Biochemist: The target is a CBS domain-containing protein from Clostridia, possibly just one domain of it: MAEPISKIMETDVYTANENDTIADVLKILVDKRTSGLPIINDNREIVGFISDGDIMKFIAKQDPRIIDMTSFITVWYDIESFDQKLEDLLKINVMELATTKAITVDINEAVDDVARVLGKKKIKKVPVEENGKLVGVVSRSNIIRYIVQKHLS

The starting design is a 69-residue minibinder: HETEAERQARKRRLYAEIREANRELSELYDENERGKAAGNRDIAFYMRIAMRMQGLFQRIRRLREQAAQ

Backbone model:
């Protein structure tokens, strides 16, 4: 398939800004019912990716319950409430948690080359760049829909 | 005085340092859990991990303060 990925990509892409807090990200994930966001700068360049899994992983790793010998013995269990941990998490910058080496594809990539990236890397969707700027996203569903439309309709 | 572009570059460097510290914290957490799963009872082993983690938390706090400036 020699057609460019731009023919099948989604262009209505929800994003986070590199200066957003985790609170800002969570609002977008919930409001838009999505599990992850490309992170962009003011020039729309992709600087990272943040997912609900990244946020859940941060919450799950409750470091440290160990401080010093006396406290180690007496407080080696989690006494911080979920609400206290959440309050702190909500204020931190998204770039503290983000994946900054996100896999992307160029807008001029052919559909079959992008399908190989999704399959080989075992990822569900990939951001699309043009001159370093975010212009779209391609999912496995987009590629499957293209195959059906082109070869089975 | 610092331009907005210079301020953003400084913040990106500070956040990169925080991400590196978080990566080391994650490795220390996993090392601690492996020790517990293996039945390691060497107190010095766990104290060394805890002290290194405490230093990293203090470093992250300082980096966050700098990034907020």
């Amino acid at each position: 398939m020699a057609e460019p990925i731009s023919k099948i990509m989604e262009t209505d892409v929800y994003t986070a800004n590199e200066n957003d807090t985790i609170a800002d990200v969570l609002k977008i994930l919930v409001d838009k019912r999505t599990s992850g966001l490309p992170i962009i700068n003011d020039n729309r360049e992709i600087v990272g990716f943040i997912s609900d899994g990244d946020i859940m992983k941060f919450i799950a790793k409750q470091d440290p319950r160990i401080i010093d010998m006396t406290s180690f013995i007496t407080v080696w269990y989690d006494i911080e409430s979920f609400d206290q941990k959440l309050e702190d998490l909500l204020k931190i910058n998204v770039m503290e948690l983000a994946t900054t080496k996100a896999i992307t594809v160029d807008i001029n990539e052919a559909v079959d080359d992008v399908a190989r990236v999704l399959g080989k890397k075992k990822i569900k969707k990939v951001p699309v760049e043009e001159n370093g700027k975010l212009v779209g996203v391609v999912s496995r569903s987009n590629i499957i829909r293209y195959i059906v439309q082109k070869h089975l309709s | 005085h610092e331009t907005e572009a210079e301020r953003q570059a400084r913040k990106r460097r500070l956040y990169a340092e925080i991400r590196e510290a978080n990566r080391e914290l994650s490795e220390l957490y996993d090392e601690n859990e492996r020790g517990k799963a293996a039945g390691n009872r060497d107190i010095a082993f766990y104290m060394r991990i805890a002290m290194r983690m405490q230093g990293l938390f203090q470093r992250i706090r300082r980096l966050r303060e700098q990034a907020a400036q």

Where do they meet?

Structural biologist: Every structure and outcome here is a computer prediction rather than a measurement. The binder has two helices. On the first, Gln8 and Lys11 hydrogen-bond to target Asn19, and Arg12 forms a salt bridge with target Glu18. Binder Tyr15, Ile18 and Arg19 cover a patch made of target Asn93, Met95, Glu96 and Thr100. The second helix lies along target Asp63, Pro64, Ile66 and Met69, and its Arg64 pairs with target Glu96.

Biochemist: What does M53R do? That second-helix methionine rests on target Pro64.

Structural biologist: Predicted affinity increases, making this the working design. Arg53 still rests on the proline and adds a hydrogen bond to the backbone of target Lys61, probably because it combines a long stalk with a polar tip. Binder Asn22 also gains a backbone hydrogen bond to target Glu96.

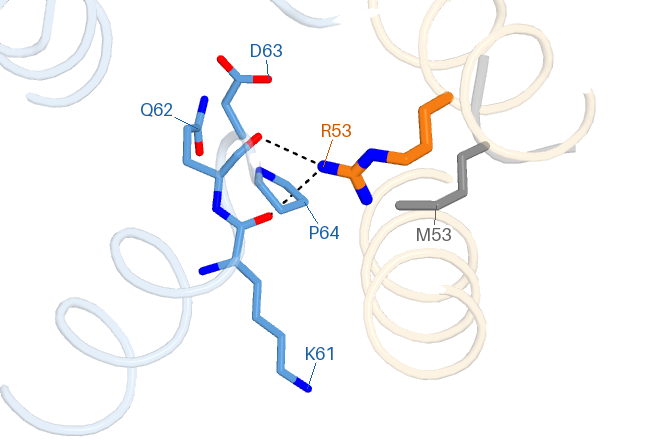
M53R near target Lys61 and Pro64, with the old side chain gray, the new one orange and target residues blue. Each close-up shows one of several predicted models, with close polar atoms joined by dashes; the text goes by what most predictions agree on, which may be fewer bonds.

Biochemist: And M51V/R64Y? Met51 has no regular partner, while Arg64 lies against target Ile92 and forms the Glu96 salt bridge.

Structural biologist: Predicted binding is sharply reduced, and no reliable pose emerges. Tyrosine cannot complement the glutamate's charge, a plausible cause, though Val51 may contribute.

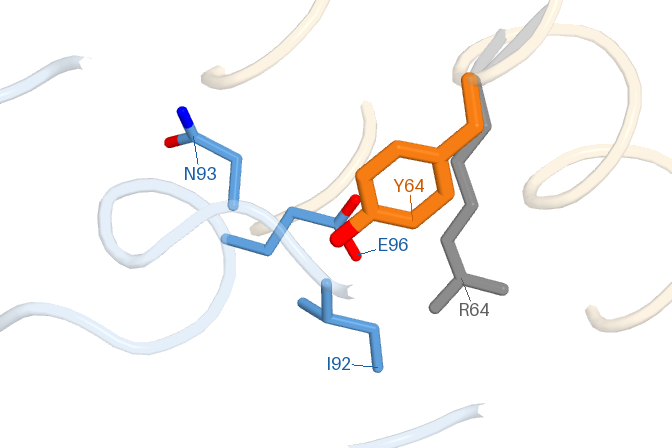
R64Y laid onto the earlier pose, near target Ile92, Asn93 and Glu96.

Biochemist: Take R19Q/Y29F/A50P. Arg19 bonds to the backbone of target Met95 and lies across Met95, Glu96 and Thr100. Tyr29 leans on target Lys61, and Ala50 now has no lasting contact.

Structural biologist: This is a poorer predicted binder. The pose moves: Gln19 finds extra backbone bonds but packs only on target Glu96, Phe29 switches to target Trp76, and Pro50 meets target Ile66. Binder Asp30 loses its salt bridge to target Lys61. Reduced packing or a proline-strained helix could be responsible.

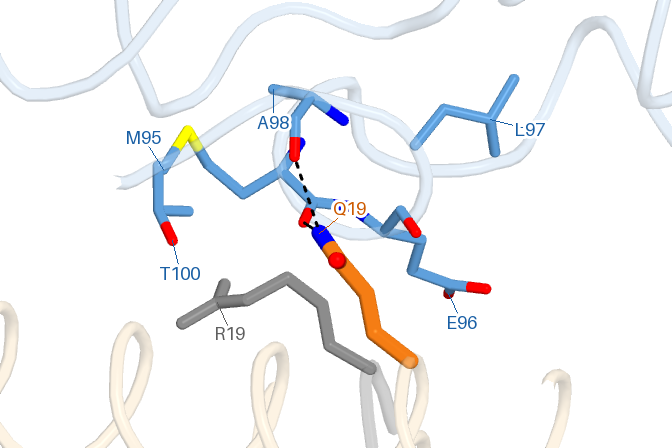
R19Q near target Met95, Glu96, Ala98 and Thr100.

Biochemist: What about I18V/N22D/S26Q, all on the first helix? Ile18 and Asn22 contact target Glu96, and Ser26 hydrogen-bonds to target Lys61.

Structural biologist: The combination is predicted to be very harmful, leaving the binder's placement uncertain. Aspartate may repel Glu96, but the three effects cannot be separated.

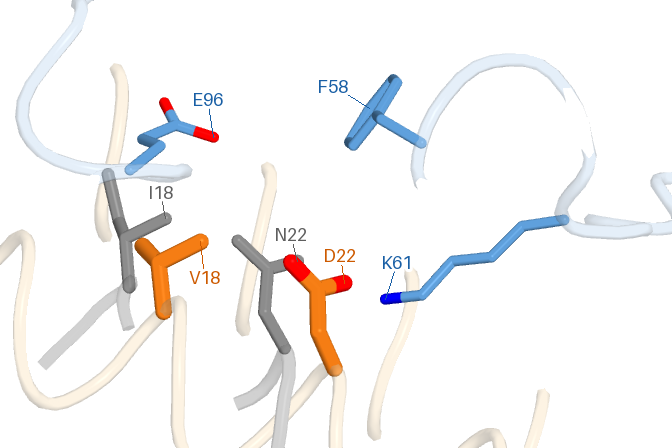
N22D and I18V near target Phe58, Lys61 and Glu96.

Biochemist: Suppose only the isoleucine against target Glu96 changes, with I18N.

Structural biologist: Predicted affinity decreases steeply. Asn18 still touches Glu96 and even hydrogen-bonds to it, but binder Asn22 loses its bond there and Tyr46 leaves target Ile66. I infer that a polar bond cannot replace isoleucine's nonpolar bulk and support for the helix.

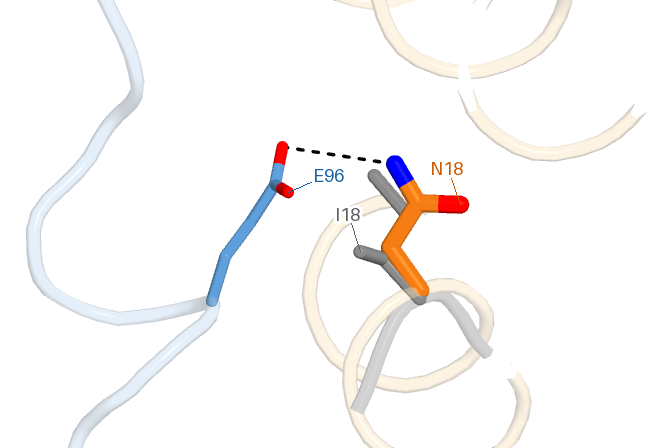
I18N beside target Glu96.

Biochemist: On the second helix, Tyr46 sits against target Ile66 and Ala50 has no partner. How does Y46N/A50V fare?

Structural biologist: It is predicted to be harmless, without displacing the working design. Asn46 only grazes target Ile66 and Ile67, while Val50 settles on Ile66, perhaps making up for the missing ring.

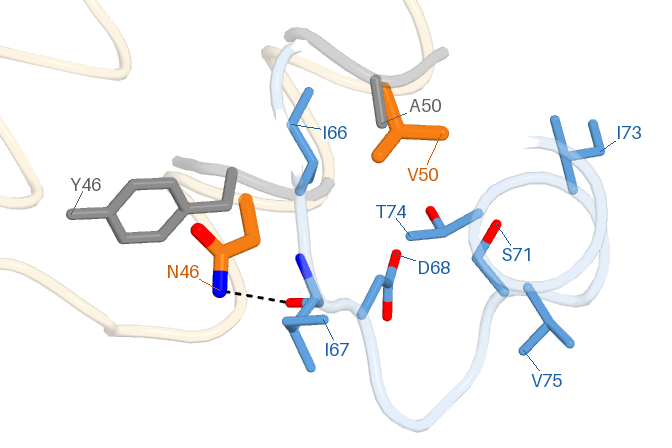
A50V and Y46N near target Ile66 and Ile67.

Biochemist: Consider Y15L/N22H. Tyr15 covers target Asn93, Met95 and Glu96, and Asn22 bonds to the Glu96 backbone.

Structural biologist: The pair is predicted to improve binding and joins the working design. In a shifted pose, Leu15 keeps Asn93 and Met95, while His22 hydrogen-bonds to Glu96 and packs against both it and target Phe58. A polar ring seems suited to this mixed aromatic and acidic spot, though either mutation could carry the gain.

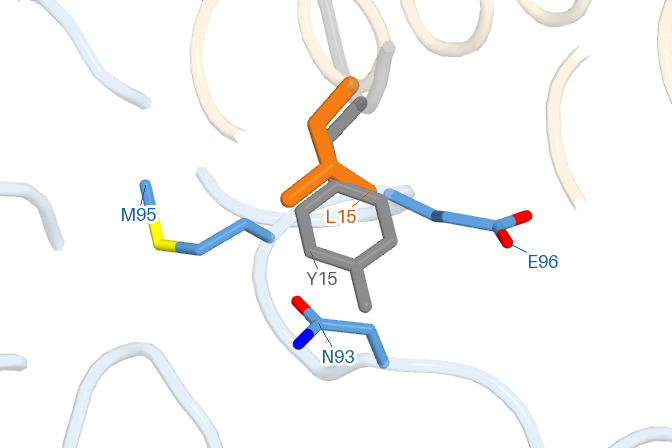
Y15L near target Asn93, Met95 and Glu96.

Biochemist: Lys36, late in the first helix, just brushes target Arg65. What happens with K36D?

Structural biologist: Predicted binding is reduced. The pose shifts, and Asp36 finds no stable partner, despite the arginine's opposite charge. The contacts offer no clear explanation.

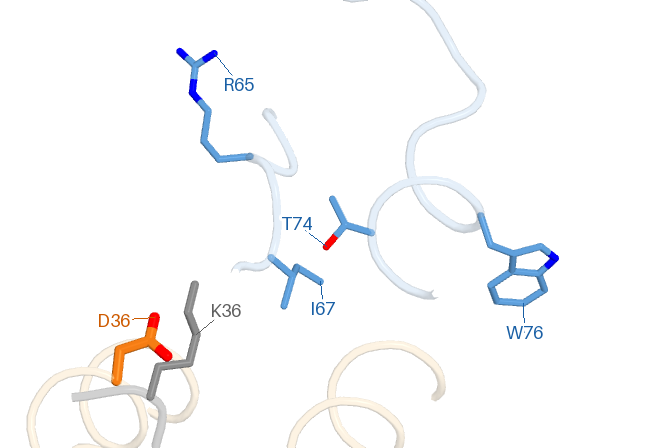
K36D near target Arg65, Ile67 and Trp76.

Biochemist: And I18A/Y29F/R64D? Ile18 and Arg64 meet target Glu96, and Tyr29 meets target Lys61.

Structural biologist: That gives a far poorer predicted binder with no dependable pose. Alanine removes nonpolar bulk and aspartate turns a salt bridge into likely repulsion, so damage around Glu96 is a reasonable guess. The role of Phe29 is unresolved.

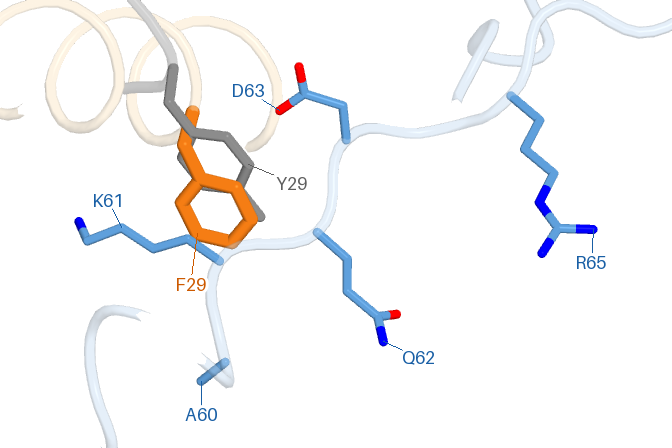
Y29F near target Ala60, Lys61 and Arg65.

Biochemist: How about H22Y/E31A/R62E? His22 contacts target Phe58 and Glu96, while binder Glu31 and Arg62 have no consistent target contact.

Structural biologist: They are predicted to impair binding severely. Yet Tyr22 keeps histidine's partners and hydrogen bond, and the other two stay off the target. The contacts do not account for the loss.

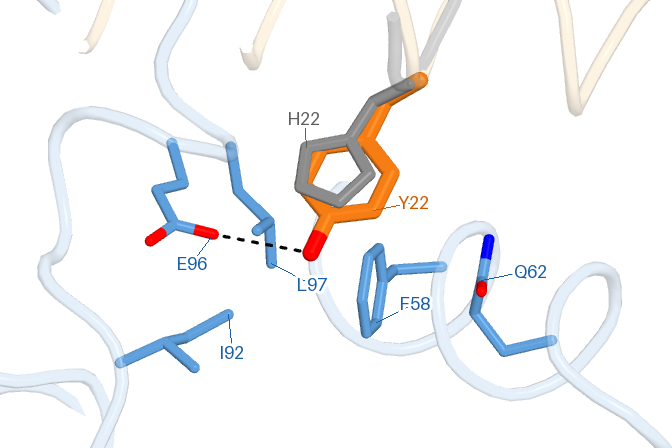
H22Y near target Phe58 and Glu96.

Biochemist: Asn32 lightly touches target Arg65. Does N32Q matter?

Structural biologist: Predicted binding is essentially unchanged, so Asn32 stays. The longer amide touches Arg65 just as lightly, suggesting a peripheral position.

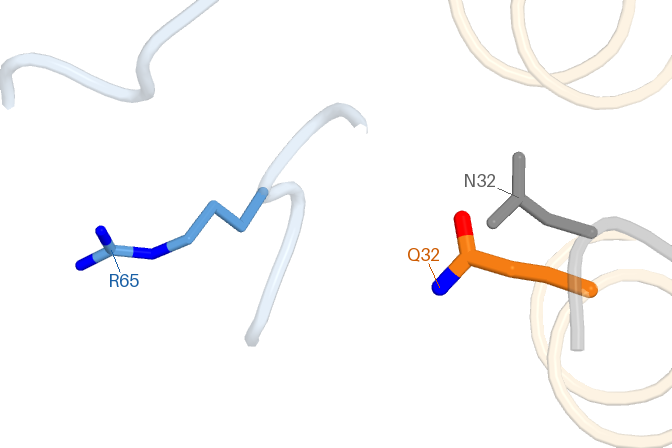
N32Q beside target Arg65.

Biochemist: What of L15M/I18F? Leu15 rests on target Asn93 and Met95, and Ile18 on target Glu96.

Structural biologist: Predicted affinity decreases greatly, and the complex has no trustworthy arrangement. Both replacements are nonpolar, so shape probably matters too. Phenylalanine may crowd position 18, although methionine could share the blame.

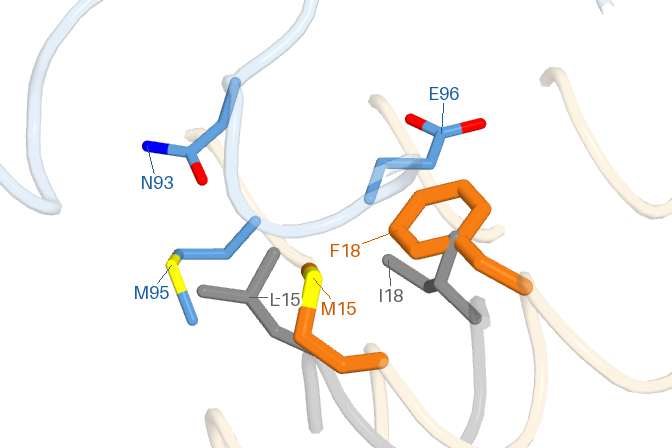
L15M and I18F near target Asn93, Met95 and Glu96.

Biochemist: In the binder's loop, Arg41 lies against target Met69. What does R41K do?

Structural biologist: It is predicted to be harmless, but is not kept. The pose moves and Lys41 lets go of Met69, so that contact appears dispensable.

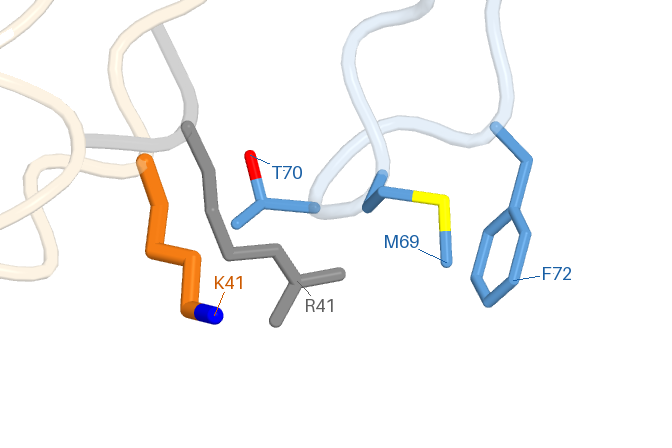
R41K near target Met69, Thr70 and Phe72.

Biochemist: Then K36V/M47R/F57N? Lys36 skims target Arg65, and neither Met47 nor Phe57, on the second helix, now holds a target contact.

Structural biologist: Predicted binding is improved, and all three enter the working design. Val36 only skims target Ile67, and Arg47 and Asn57 make no lasting contact, so the interface does not explain the gain. Replacing two unengaged hydrophobic side chains with polar ones might suit the binder itself.

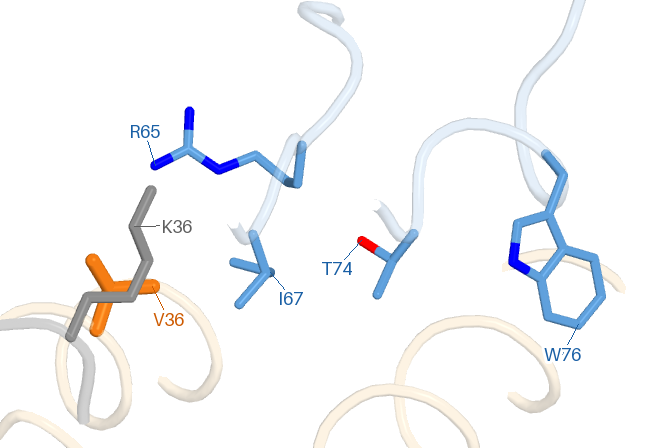
K36V near target Arg65, Ile67 and Trp76.

Biochemist: Ile43, early in the second helix, currently has no target partner. What about I43P?

Structural biologist: Predicted affinity holds about level, and the working design stands. Pro43 picks up target Ile73 without evident benefit. Proline is often tolerated near the start of a helix, which may apply here.

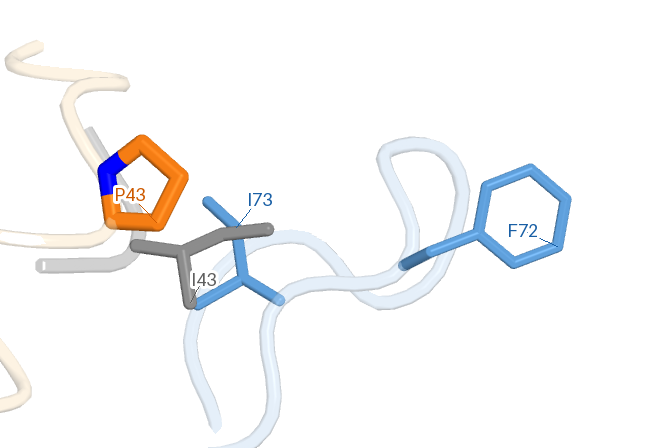
I43P near target Phe72 and Ile73.

Biochemist: And R19I/I43V/Y46F? Arg19 spans target Met95, Glu96 and Thr100, Ile43 is unengaged, and Tyr46 now lies on target Ile67.

Structural biologist: This set is predicted to be highly harmful, with no convincing pose. Isoleucine lacks arginine's reach and side-chain hydrogen bonding. That makes it my main suspect, since the other mutations are conservative, but nothing isolates it.

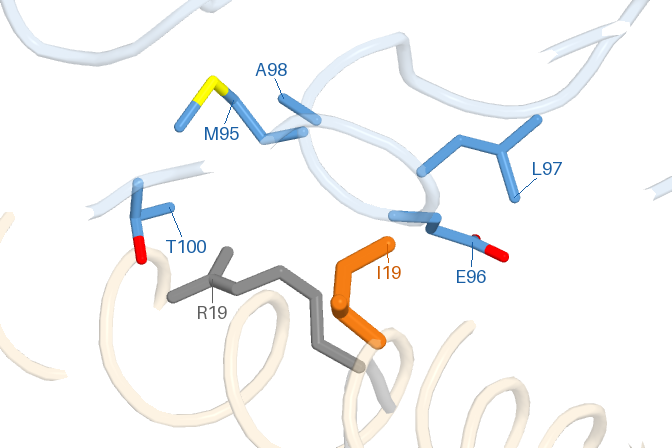
R19I laid onto the earlier pose, near target Met95, Glu96 and Thr100.

Biochemist: What if Y46S alone replaces the ring on target Ile67?

Structural biologist: The design is a poorer predicted binder. Ser46 hardly reaches target Ile66, and binder Ser26 loses its bond to target Lys61. This nonpolar patch probably needs some cover, which Val50 may have supplied when position 46 was asparagine.

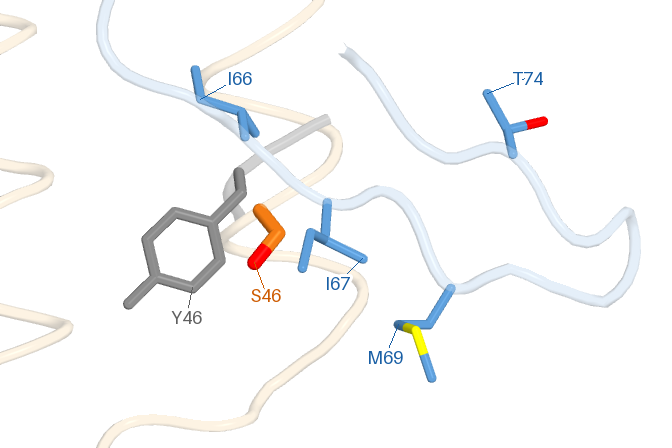
Y46S near target Ile66 and Ile67.

Biochemist: Neither Glu17 nor Ile43 keeps a target contact. How does E17Q/I43P compare?

Structural biologist: Predicted binding is about the same, and neither is adopted. Both new residues stay off the target, which likely explains the tolerance, although binder Glu33 gains packing against target Arg65.

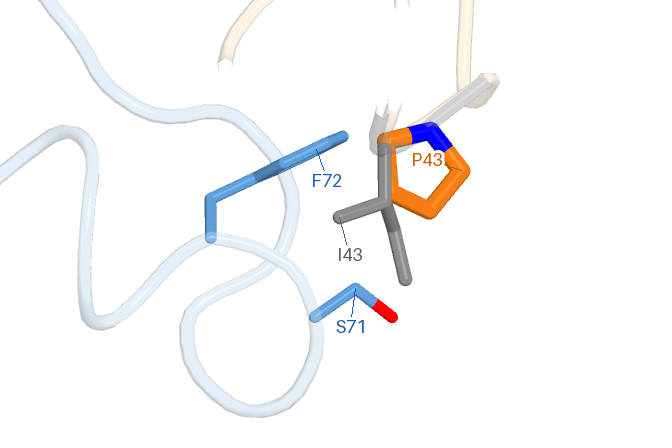
I43P near target Ser71 and Phe72.

Biochemist: Which design comes out best overall?

Structural biologist: The one carrying Y15L/N22H/K36V/M47R/M53R/F57N, a far better predicted binder than the start, with a confidently modelled interface: HETEAERQARKRRLLAEIREAHRELSELYDENERGVAAGNRDIAFYRRIAMRRQGLNQRIRRLREQAAQ

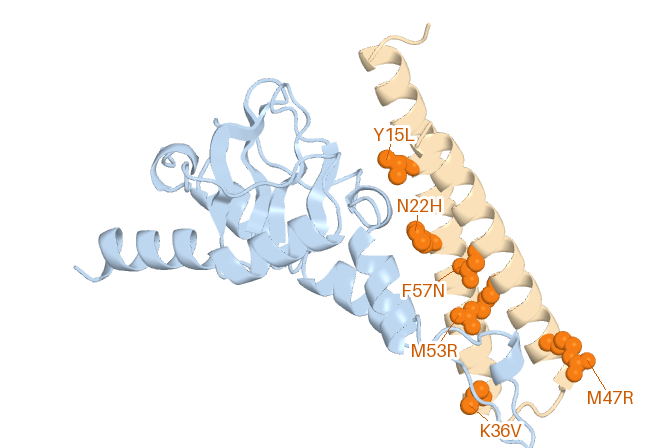
The final complex, with the target pale blue, the binder pale orange and side chains that differ from the start as orange spheres.

Biochemist: So what does this target want from a binder?

Structural biologist: The predictions favor a first helix that carries most of the interface, centered on target Glu96. Around that glutamate they favor nonpolar Ile18, a polar ring in His22 that also reaches target Phe58, and positively charged Arg64. Long Arg19 bonds to the target Met95 backbone, and Leu15 covers target Asn93. Of these, only position 18 is changed alone.

On one flank, binder Gln8, Lys11 and Arg12 give polar partners to target Asn19 and Glu18. On the other, Ser26, Tyr29 and Asp30 engage target Lys61, acidic Glu33 pairs with target Arg65, and bulky Tyr46 covers target Ile67. Arginine is favored over methionine at binder position 53, though its contacts do not persist in the final model.

The predictions disfavor Asn18, Asp36 and Ser46 individually. With less certainty, they argue against resizing Ile18, shortening Arg19, removing the charge of Arg64, or placing acids beside target Glu96. Binder positions 17, 32, 41 and 43 tolerate the mutations tried, and an extra contact is no guarantee of better predicted binding.